# Designing an antibody Fv against a Leptospira ankyrin repeat protein

The target is an ankyrin repeat protein from Leptospira kirschneri, or possibly one domain of it. The binding site lies mainly on helices near its N-terminus and an adjoining loop.

Target sequence: MHETNIENILEYPNLVRKLLQTGWYPNQILEWKKTKFNGRKKSIQTEEKTLLILAMENNLIPAETVRVLLKYGANPGLGVKRNSEGKEYMFYPLAAINLNGNNILKESKQKILIDWKK

Starting Fv: VH: EVQLVQSGAEVKKPGESLKISCKGSGYTFTDYLIGWVRQMPGKGLEWMGIILPELSVTRYSPSFQGQVTISADKSISTAYLQWSSLKASDTAMYYCARYGDIDDSFVMDIWGQGTMVTVSS VL: DIQMTQSPSTLSASVGDRVTITCRASQSVYDELAWYQQRPGKAPKLLIYKASSLHSGVPSRFSGSGSGTEFTLTISSLQPDDFATYYCQHNLVLQRVRTFGQGTKVEIK

Backbone model:
């Protein structure tokens, strides 16, 4: 499943619900490939995201998608390893909200995630 | 009227291919998942697999993985069950069913009439 | 895979009888359990979803109960149209197989 195809699907909570109902695993870790240039040298890097991280960070994805993912077992405590300037750290769905540019949507998603008990 | 209409009965020989159909009408076909169920003569119901027609995403019971192909053509509101090489043991009634989402419960709420497939020499 | 075991496999009953059919799951399916009726020569039809909820148009003599691993379908007063085979099925979407029970045939005594 291509990166843009997944994000397009996540824009539609009812489609996400139906996809999860087929048995789509809610805690899958997706890989993004990016072409990087260091001077003229080309390299390919990968960046990992969970479905929740995608849903939190993208301002085209509605807050209801976050709720649907959680309902079907997406783990808000599941993070991915990131590397910045030689240091490894864990990146979690809650931290991904800082990339969201829509303040109303950001508050809705944040509240859903924080209030989720399980 | 919401209904699933399946293709007619088939009499085949071992080794032949077969594709049976399940056409939905009276509802928005791509809004619902379609499941397939086998019932061997005198036996119970066996869940075979499921398809989301909007994306052509399939999932198979392990017993049927690699034995059949589930597909859909959303432009004509039709799901398919297909064999590349039939065996005598494929003789059975085959049902398609629509999955409804009723009060957050995911159940087969509308069933086709069934397609009898007979495979004999 | 979660195995679904129904009992009895066959029962004989008369019109008016109270009929009880049980379904046992090999591990918890919570309340994600449906019951289907299949009359001779006909396609199955949904009776009960979510263990105890009656599907639209199903007579009130049908009821379901249970959760976890033990479930019961009850027909309070058997009618002529109720001589059929009954199947339970779990609806756990993350399970590879959404397994049916082997069926319980209700026959005229």
């Amino acid at each position: 499943m291509h990166e843009t195809n997944i994000e397009n699907i996540l824009e539609y909570p009812n489609l996400v619900r139906k996809l999860l109902q087929t048995g789509w695993y809610p805690n899958q870790i997706l890989e993004w490939k990016k072409t990087k240039f260091n001077g003229r040298k080309k390299s390919i890097q990968t960046e990992e995201k969970t479905l929740l991280i995608l849903a939190m960070e993208n301002n085209l994805i509605p807050a209801e998608t976050v709720r649907v993912l959680l309902k079907y077992g997406a783990n808000p405590g599941l993070g991915v390893k990131r590397n910045s300037e030689g240091k490894e750290y864990m990146f979690y769905p809650l931290a991904a909200i800082n990339l969201n540019g829509n303040n109303i949507l950001k508050e809705s998603k944040q509240k859903i995630l924080i209030d989720w008990k399980k | 009227e919401v209904q699933l209409v399946q293709s007619g009965a088939e009499v085949k020989k071992p080794g032949e291919s077969l594709k049976i159909s399940c056409k939905g009408s009276g509802y928005t076909f791509t809004d619902y998942l379609i499941g397939w169920v086998r019932q061997m003569p005198g036996k119970g119901l066996e869940w075979m697999g499921i398809i989301l027609p909007e994306l052509s995403v399939t999932r198979y019971s392990p017993s049927f993985q690699g034995q059949v192909t589930i597909s859909a053509d959303k432009s004509i509101s039709t799901a398919y069950l297909q064999w590349s090489s039939l065996k005598a043991s494929d003789t059975a009634m085959y049902y398609c069913a629509r999955y409804g989402d009723i009060d957050d419960s995911f159940v087969m709420d509308i069933w086709g009439q069934g397609t009898m497939v007979t495979v004999s020499s | 895979d979660i195995q679904m075991t129904q009992s009895p496999s066959t029962l004989s009953a008369s019109v008016g009888d109270r009929v009880t059919i049980t379904c046992r799951a090999s591990q918890s399916v919570y309340d994600e359990l449906a019951w289907y009726q299949q009359r001779p020569g006909k396609a199955p039809k949904l009776l009960i979803y979510k263990a105890s909820s009656l599907h639209s148009g199903v007579p009130s003599r049908f009821s379901g109960s249970g959760s976890g691993t033990e479930f019961t379908l009850t027909i309070s007063s058997l009618q002529p149209d109720d001589f059929a085979t009954y199947y339970c099925q779990h609806n756990l979407v993350l399970q590879r197989v959404r397994t049916f029970g082997q069926g319980t045939k209700v026959e005229i005594k």

Binder residues are marked HC (heavy chain) or LC (light chain), and unmarked residues belong to the target. Numbering is sequential along each chain. Every structure and outcome here is computed, and none has been confirmed by experiment. Each step makes one or more swaps in the parent, the best design so far.

## CDR-H2 and CDR-L3

Problem 1. HC L52, in CDR-H2, rests against K18 and L19. What does HC L52N do?

Solution. It ranks far worse. The variant has no reliable placement on the target, probably because a small polar amide cannot replace leucine's nonpolar contact.

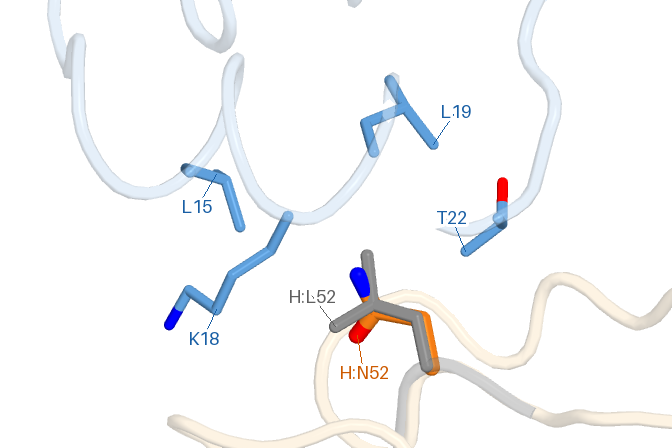
HC L52N overlaid on the parent's pose near L15, K18, L19 and T22, with the old side chain gray, the new one orange and target residues blue. These views use one predicted model apiece and draw its polar contacts as dashes; only those that persist from model to model count as bonds in the text.

Problem 2. LC L94, in CDR-L3, lies against G23. How does LC L94I fare?

Solution. The calculation disfavors it, and the binding geometry becomes uncertain. Isoleucine is just as nonpolar but branches next to the backbone, which may not suit this loop.

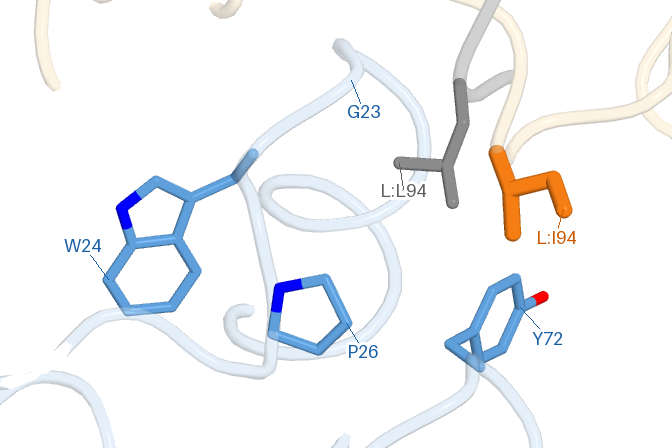
LC L94I near G23, W24, P26 and Y72.

## Around K18 and K71

Problem 3. HC D31, in CDR-H1, forms a salt bridge with K18, while LC L94 touches G23. What follows from HC D31T/LC L94V?

Solution. The pair is predicted to weaken binding greatly, and no dependable complex emerges. Threonine gives up the charge and valine branches like isoleucine, so either could contribute.

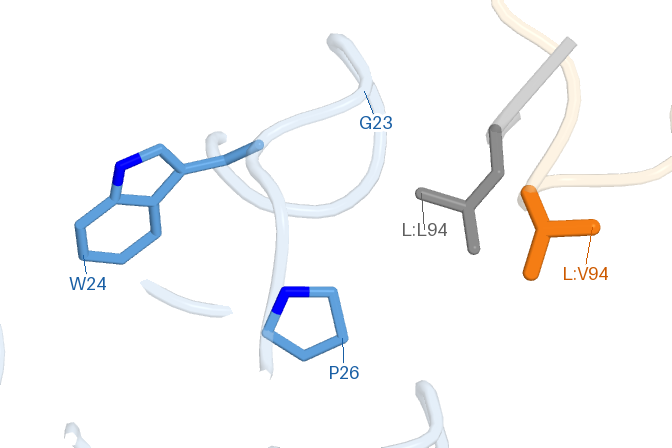
LC L94V overlaid on the parent's pose near G23, W24 and P26.

Problem 4. HC D104, in CDR-H3, lies against K71 and pairs with its charge, as HC D31 pairs with K18. How does HC D31E/D104V compare?

Solution. It ranks far worse, with an unresolved pose. Valine cannot form a salt bridge, a plausible cause, though the longer acid at HC 31 may also matter.

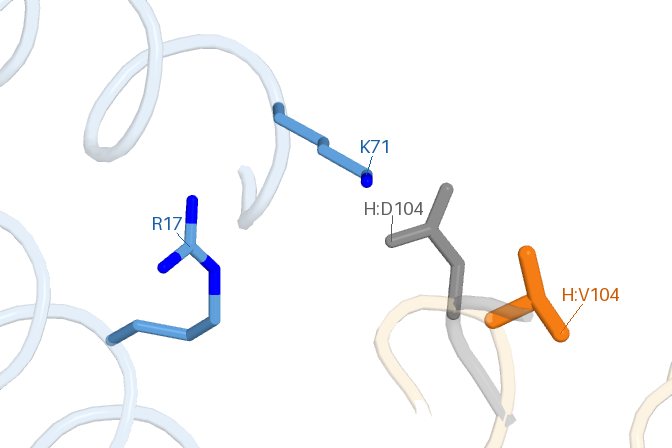
HC D104V near R17 and K71.

Problem 5. LC R98, in CDR-L3, hydrogen-bonds to the backbone of Q21 and T22, and HC D104 pairs with K71. What about HC D104G/LC R98L?

Solution. The calculation strongly disfavors it and finds no convincing arrangement. Neither new side chain can make the old polar contacts, but their effects cannot be separated.

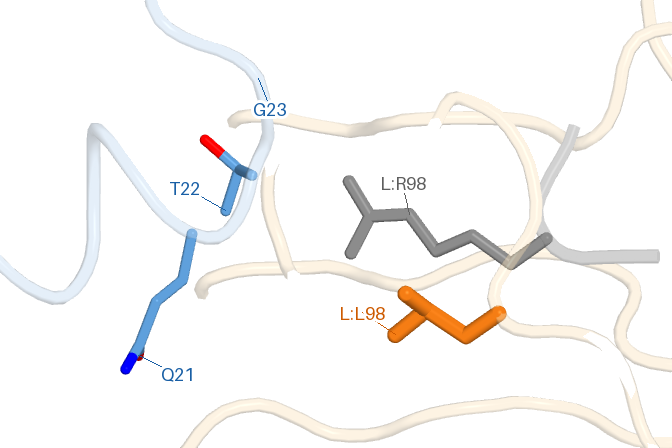
LC R98L near Q21, T22 and G23.

## The helix face from R17 to T22

Problem 6. HC L33, in CDR-H1, sits against K18, Q21 and T22. What is the effect of HC L33Q?

Solution. It ranks better and becomes the parent. Glutamine hydrogen-bonds to T22 and the backbone of K18, likely satisfying polar groups that leucine could only cover. Nearby, HC L52 gains contact with T22, HC E54 pairs with K18 and LC L94 reaches P26, while LC R98 loses its bond to T22.

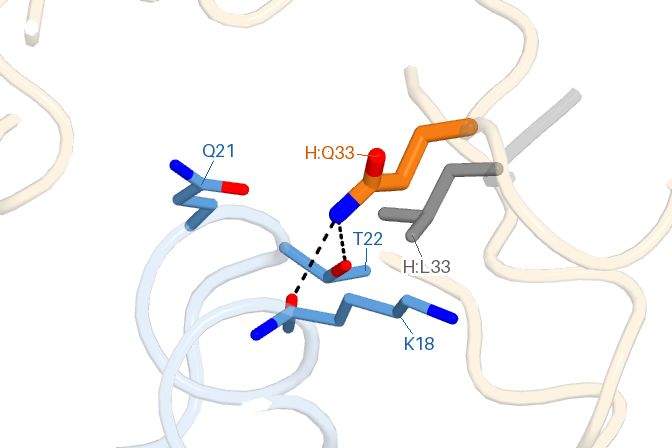
HC L33Q near K18, Q21 and T22.

Problem 7. HC Q33 bonds to K18 and T22, and HC L52 touches K18, L19 and T22. How does HC Q33Y/L52F fare?

Solution. It is predicted to weaken binding sharply, leaving the pose in doubt. The rings may crowd the same stretch of helix, although neither is tested alone.

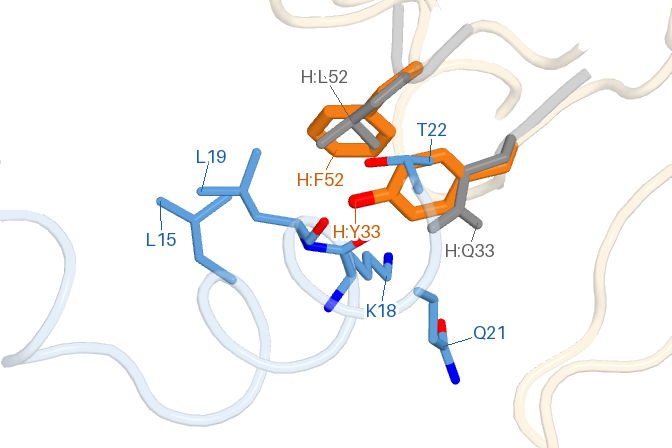
HC Q33Y/L52F near L15, K18, L19, Q21 and T22.

Problem 8. In CDR-H3, HC D101 hydrogen-bonds to Q21 and HC F106 leans on that same residue. What does HC D101E/F106I do?

Solution. The calculation favors the pair, and both swaps carry forward. HC E101 keeps the Q21 bond and adds salt bridges to R17 and K18, while HC I106 still touches Q21. HC Q33 now bonds to Q21 and LC R98 regains T22, but HC D31 and HC E54 lose their salt bridges to K18. Glutamate's extra reach may explain the gain, though isoleucine could share the credit.

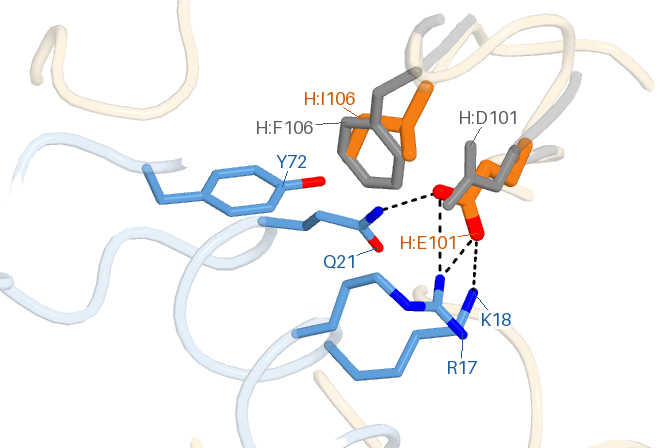
HC D101E/F106I near R17, K18, Q21 and Y72.

Problem 9. LC R98 bonds to the backbone of Q21 and T22. What happens with LC R98A?

Solution. It ranks worse. Alanine makes no lasting contact, and LC L94 loses touch with P26. Arginine probably helps by donating hydrogen bonds to carbonyls exposed at the helix end.

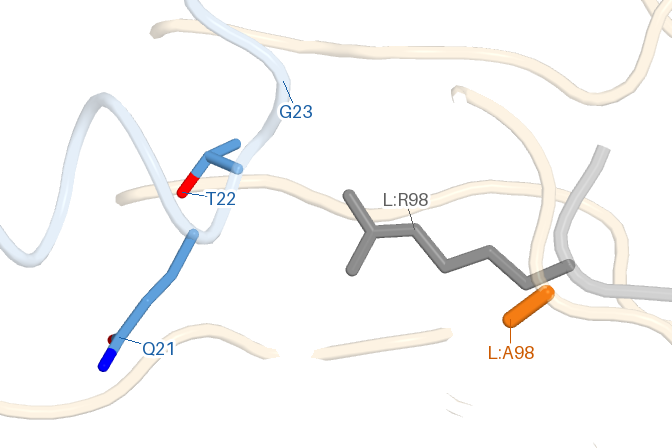
LC R98A near Q21, T22 and G23.

Problem 10. HC Q33 bonds to K18, Q21 and T22, while HC E101 engages R17, K18 and Q21. How does HC Q33R/E101D compare?

Solution. It is heavily disfavored by the calculation, with no trustworthy pose. Arginine brings bulk and positive charge near K18, and aspartate shortens the acid's reach. Either may be responsible.

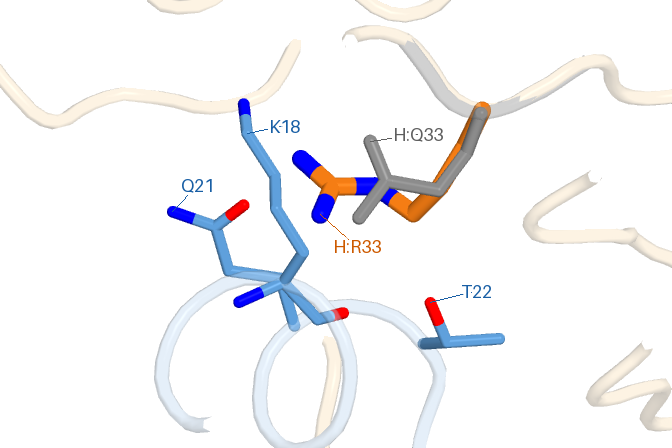
HC Q33R overlaid on the parent's pose near K18, Q21 and T22.

## The L15–L19 patch and the surrounding contacts

Problem 11. HC L55, in CDR-H2, nestles against L15 and L19. What does HC L55E do?

Solution. This swap is predicted to weaken binding greatly, and the Fv has no well-defined position. A carboxylate against leucines would likely shed water without finding a partner.

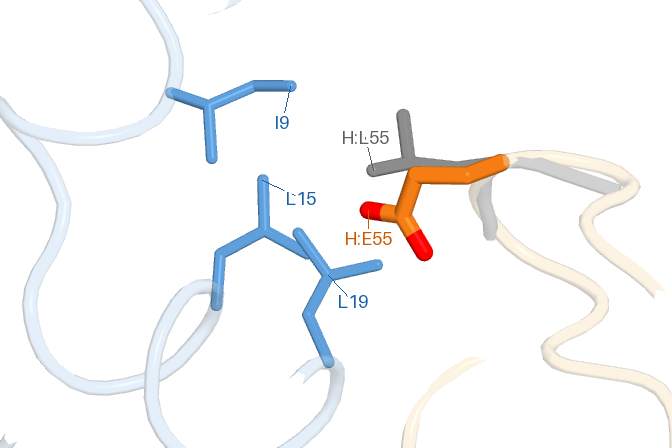
HC L55E overlaid on the parent's pose near I9, L15 and L19.

Problem 12. HC D31 now has only a backbone hydrogen bond with K18, and HC D104 still pairs with K71. What follows from HC D31F/D104E?

Solution. The ranking is about the same, so the parent stays. HC F31 rests against K18, and HC E104 preserves the K71 salt bridge. In this parent, HC 31 apparently needs no acid, and HC 104 accepts a longer one.

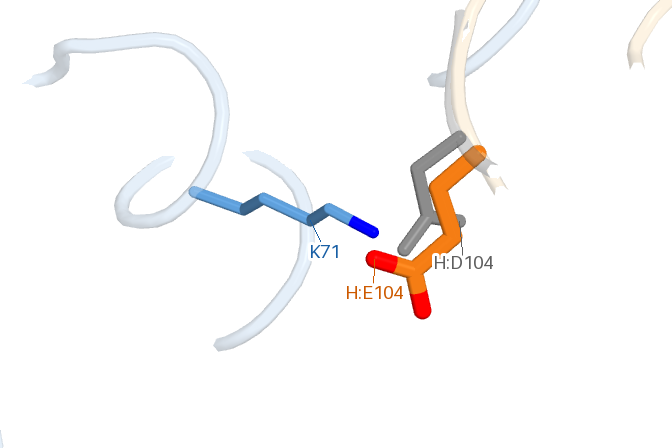
HC D104E near K71.

Problem 13. HC L55 touches L15 and L19, and HC D104 pairs with K71. How does HC L55K/D104Q fare?

Solution. It ranks far worse, without a credible docking geometry. Lysine puts a charge on the nonpolar patch and glutamine removes the charge facing K71, so both are suspects.

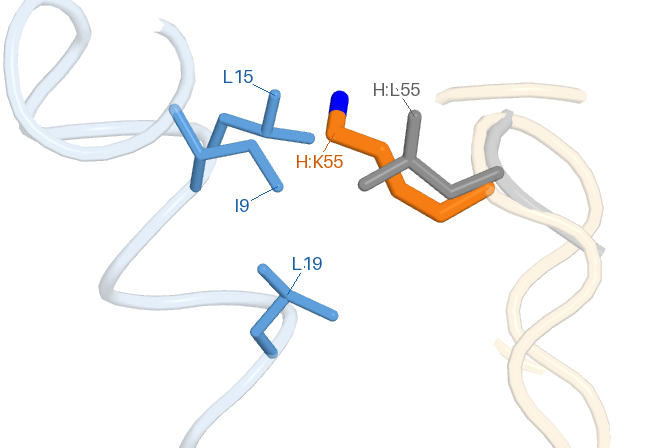
HC L55K overlaid on the parent's pose near I9, L15 and L19.

Problem 14. HC I50, in CDR-H2, touches T22, and LC R98 bonds to the backbone of Q21 and T22. What about HC I50Q/LC R98Q?

Solution. The calculation strongly disfavors it, and the complex is poorly defined. Glutamine may be too polar at HC 50, too short at LC 98, or both.

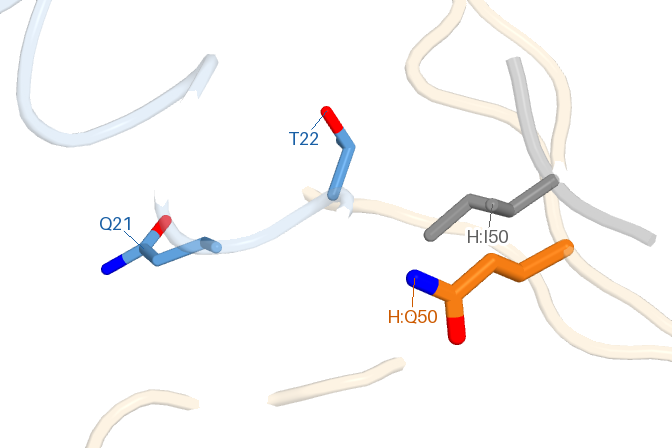
HC I50Q near Q21 and T22.

Problem 15. LC E32, in CDR-L1, has no persistent contact with the target, while LC L94 touches P26. What is the effect of LC E32K/L94N?

Solution. The pair is predicted to strengthen binding and becomes the parent. Neither new residue consistently touches the target, so the contacts do not explain the gain, and neither swap can be credited alone.

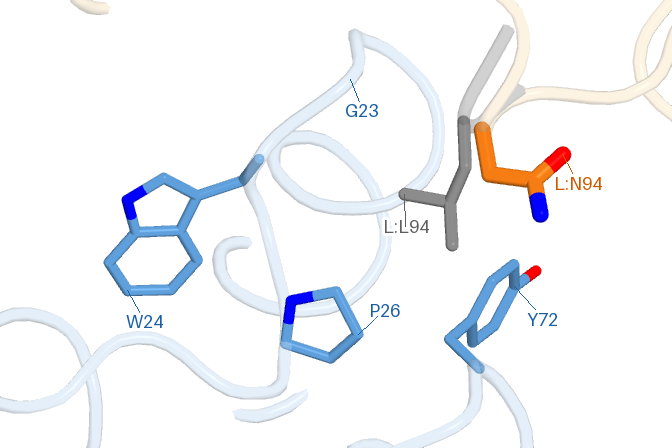
LC L94N near G23, W24, P26 and Y72.

Problem 16. HC L55 still covers L15 and L19. What does HC L55G do?

Solution. It ranks far worse, and glycine loses those contacts. Since no charge is introduced, the leucine's nonpolar bulk itself appears to matter.

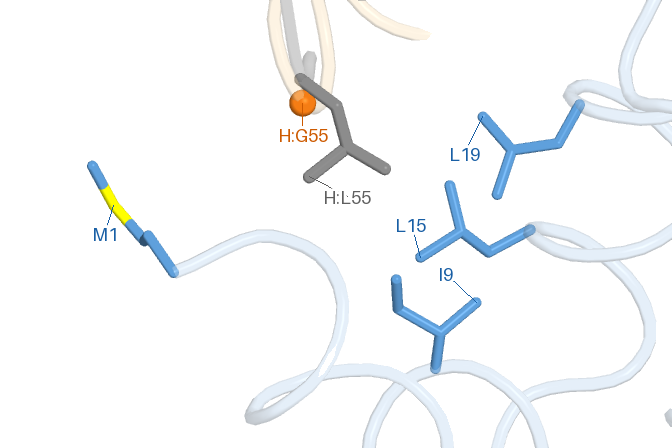
HC L55G near M1, I9, L15 and L19.

## The whole interface

The best design is the parent from step 15, carrying HC L33Q/D101E/F106I and LC E32K/L94N. It ranks far better than the start, and its predicted interface is moderately confident.

Final Fv: VH: EVQLVQSGAEVKKPGESLKISCKGSGYTFTDYQIGWVRQMPGKGLEWMGIILPELSVTRYSPSFQGQVTISADKSISTAYLQWSSLKASDTAMYYCARYGEIDDSIVMDIWGQGTMVTVSS VL: DIQMTQSPSTLSASVGDRVTITCRASQSVYDKLAWYQQRPGKAPKLLIYKASSLHSGVPSRFSGSGSGTEFTLTISSLQPDDFATYYCQHNLVNQRVRTFGQGTKVEIK

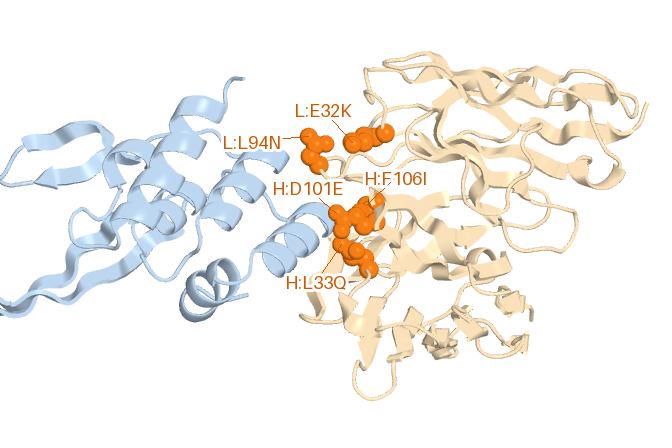
The final complex, with the target pale blue, the binder pale orange and side chains that differ from the start as orange spheres.

The predictions favor nonpolar cover over L15, L19 and T22, with leucines at HC 52 and HC 55 flanked by HC I50 and HC V57. Along the polar side of that helix, they favor glutamine at HC 33 for T22 and the K18 backbone, and arginine at LC 98 for the Q21 and T22 backbone. HC E101, introduced together with HC I106, serves K18 and Q21. An acid of either length at HC 104 appears to suit K71, while LC V93 covers Q21 and Y72.

The calculation disfavors charge or glycine at HC 55, asparagine at HC 52, alanine at LC 98 and isoleucine at LC 94. On the weaker evidence of paired swaps, it also argues against bulky residues at HC 33 and HC 52, and against neutralizing HC 104.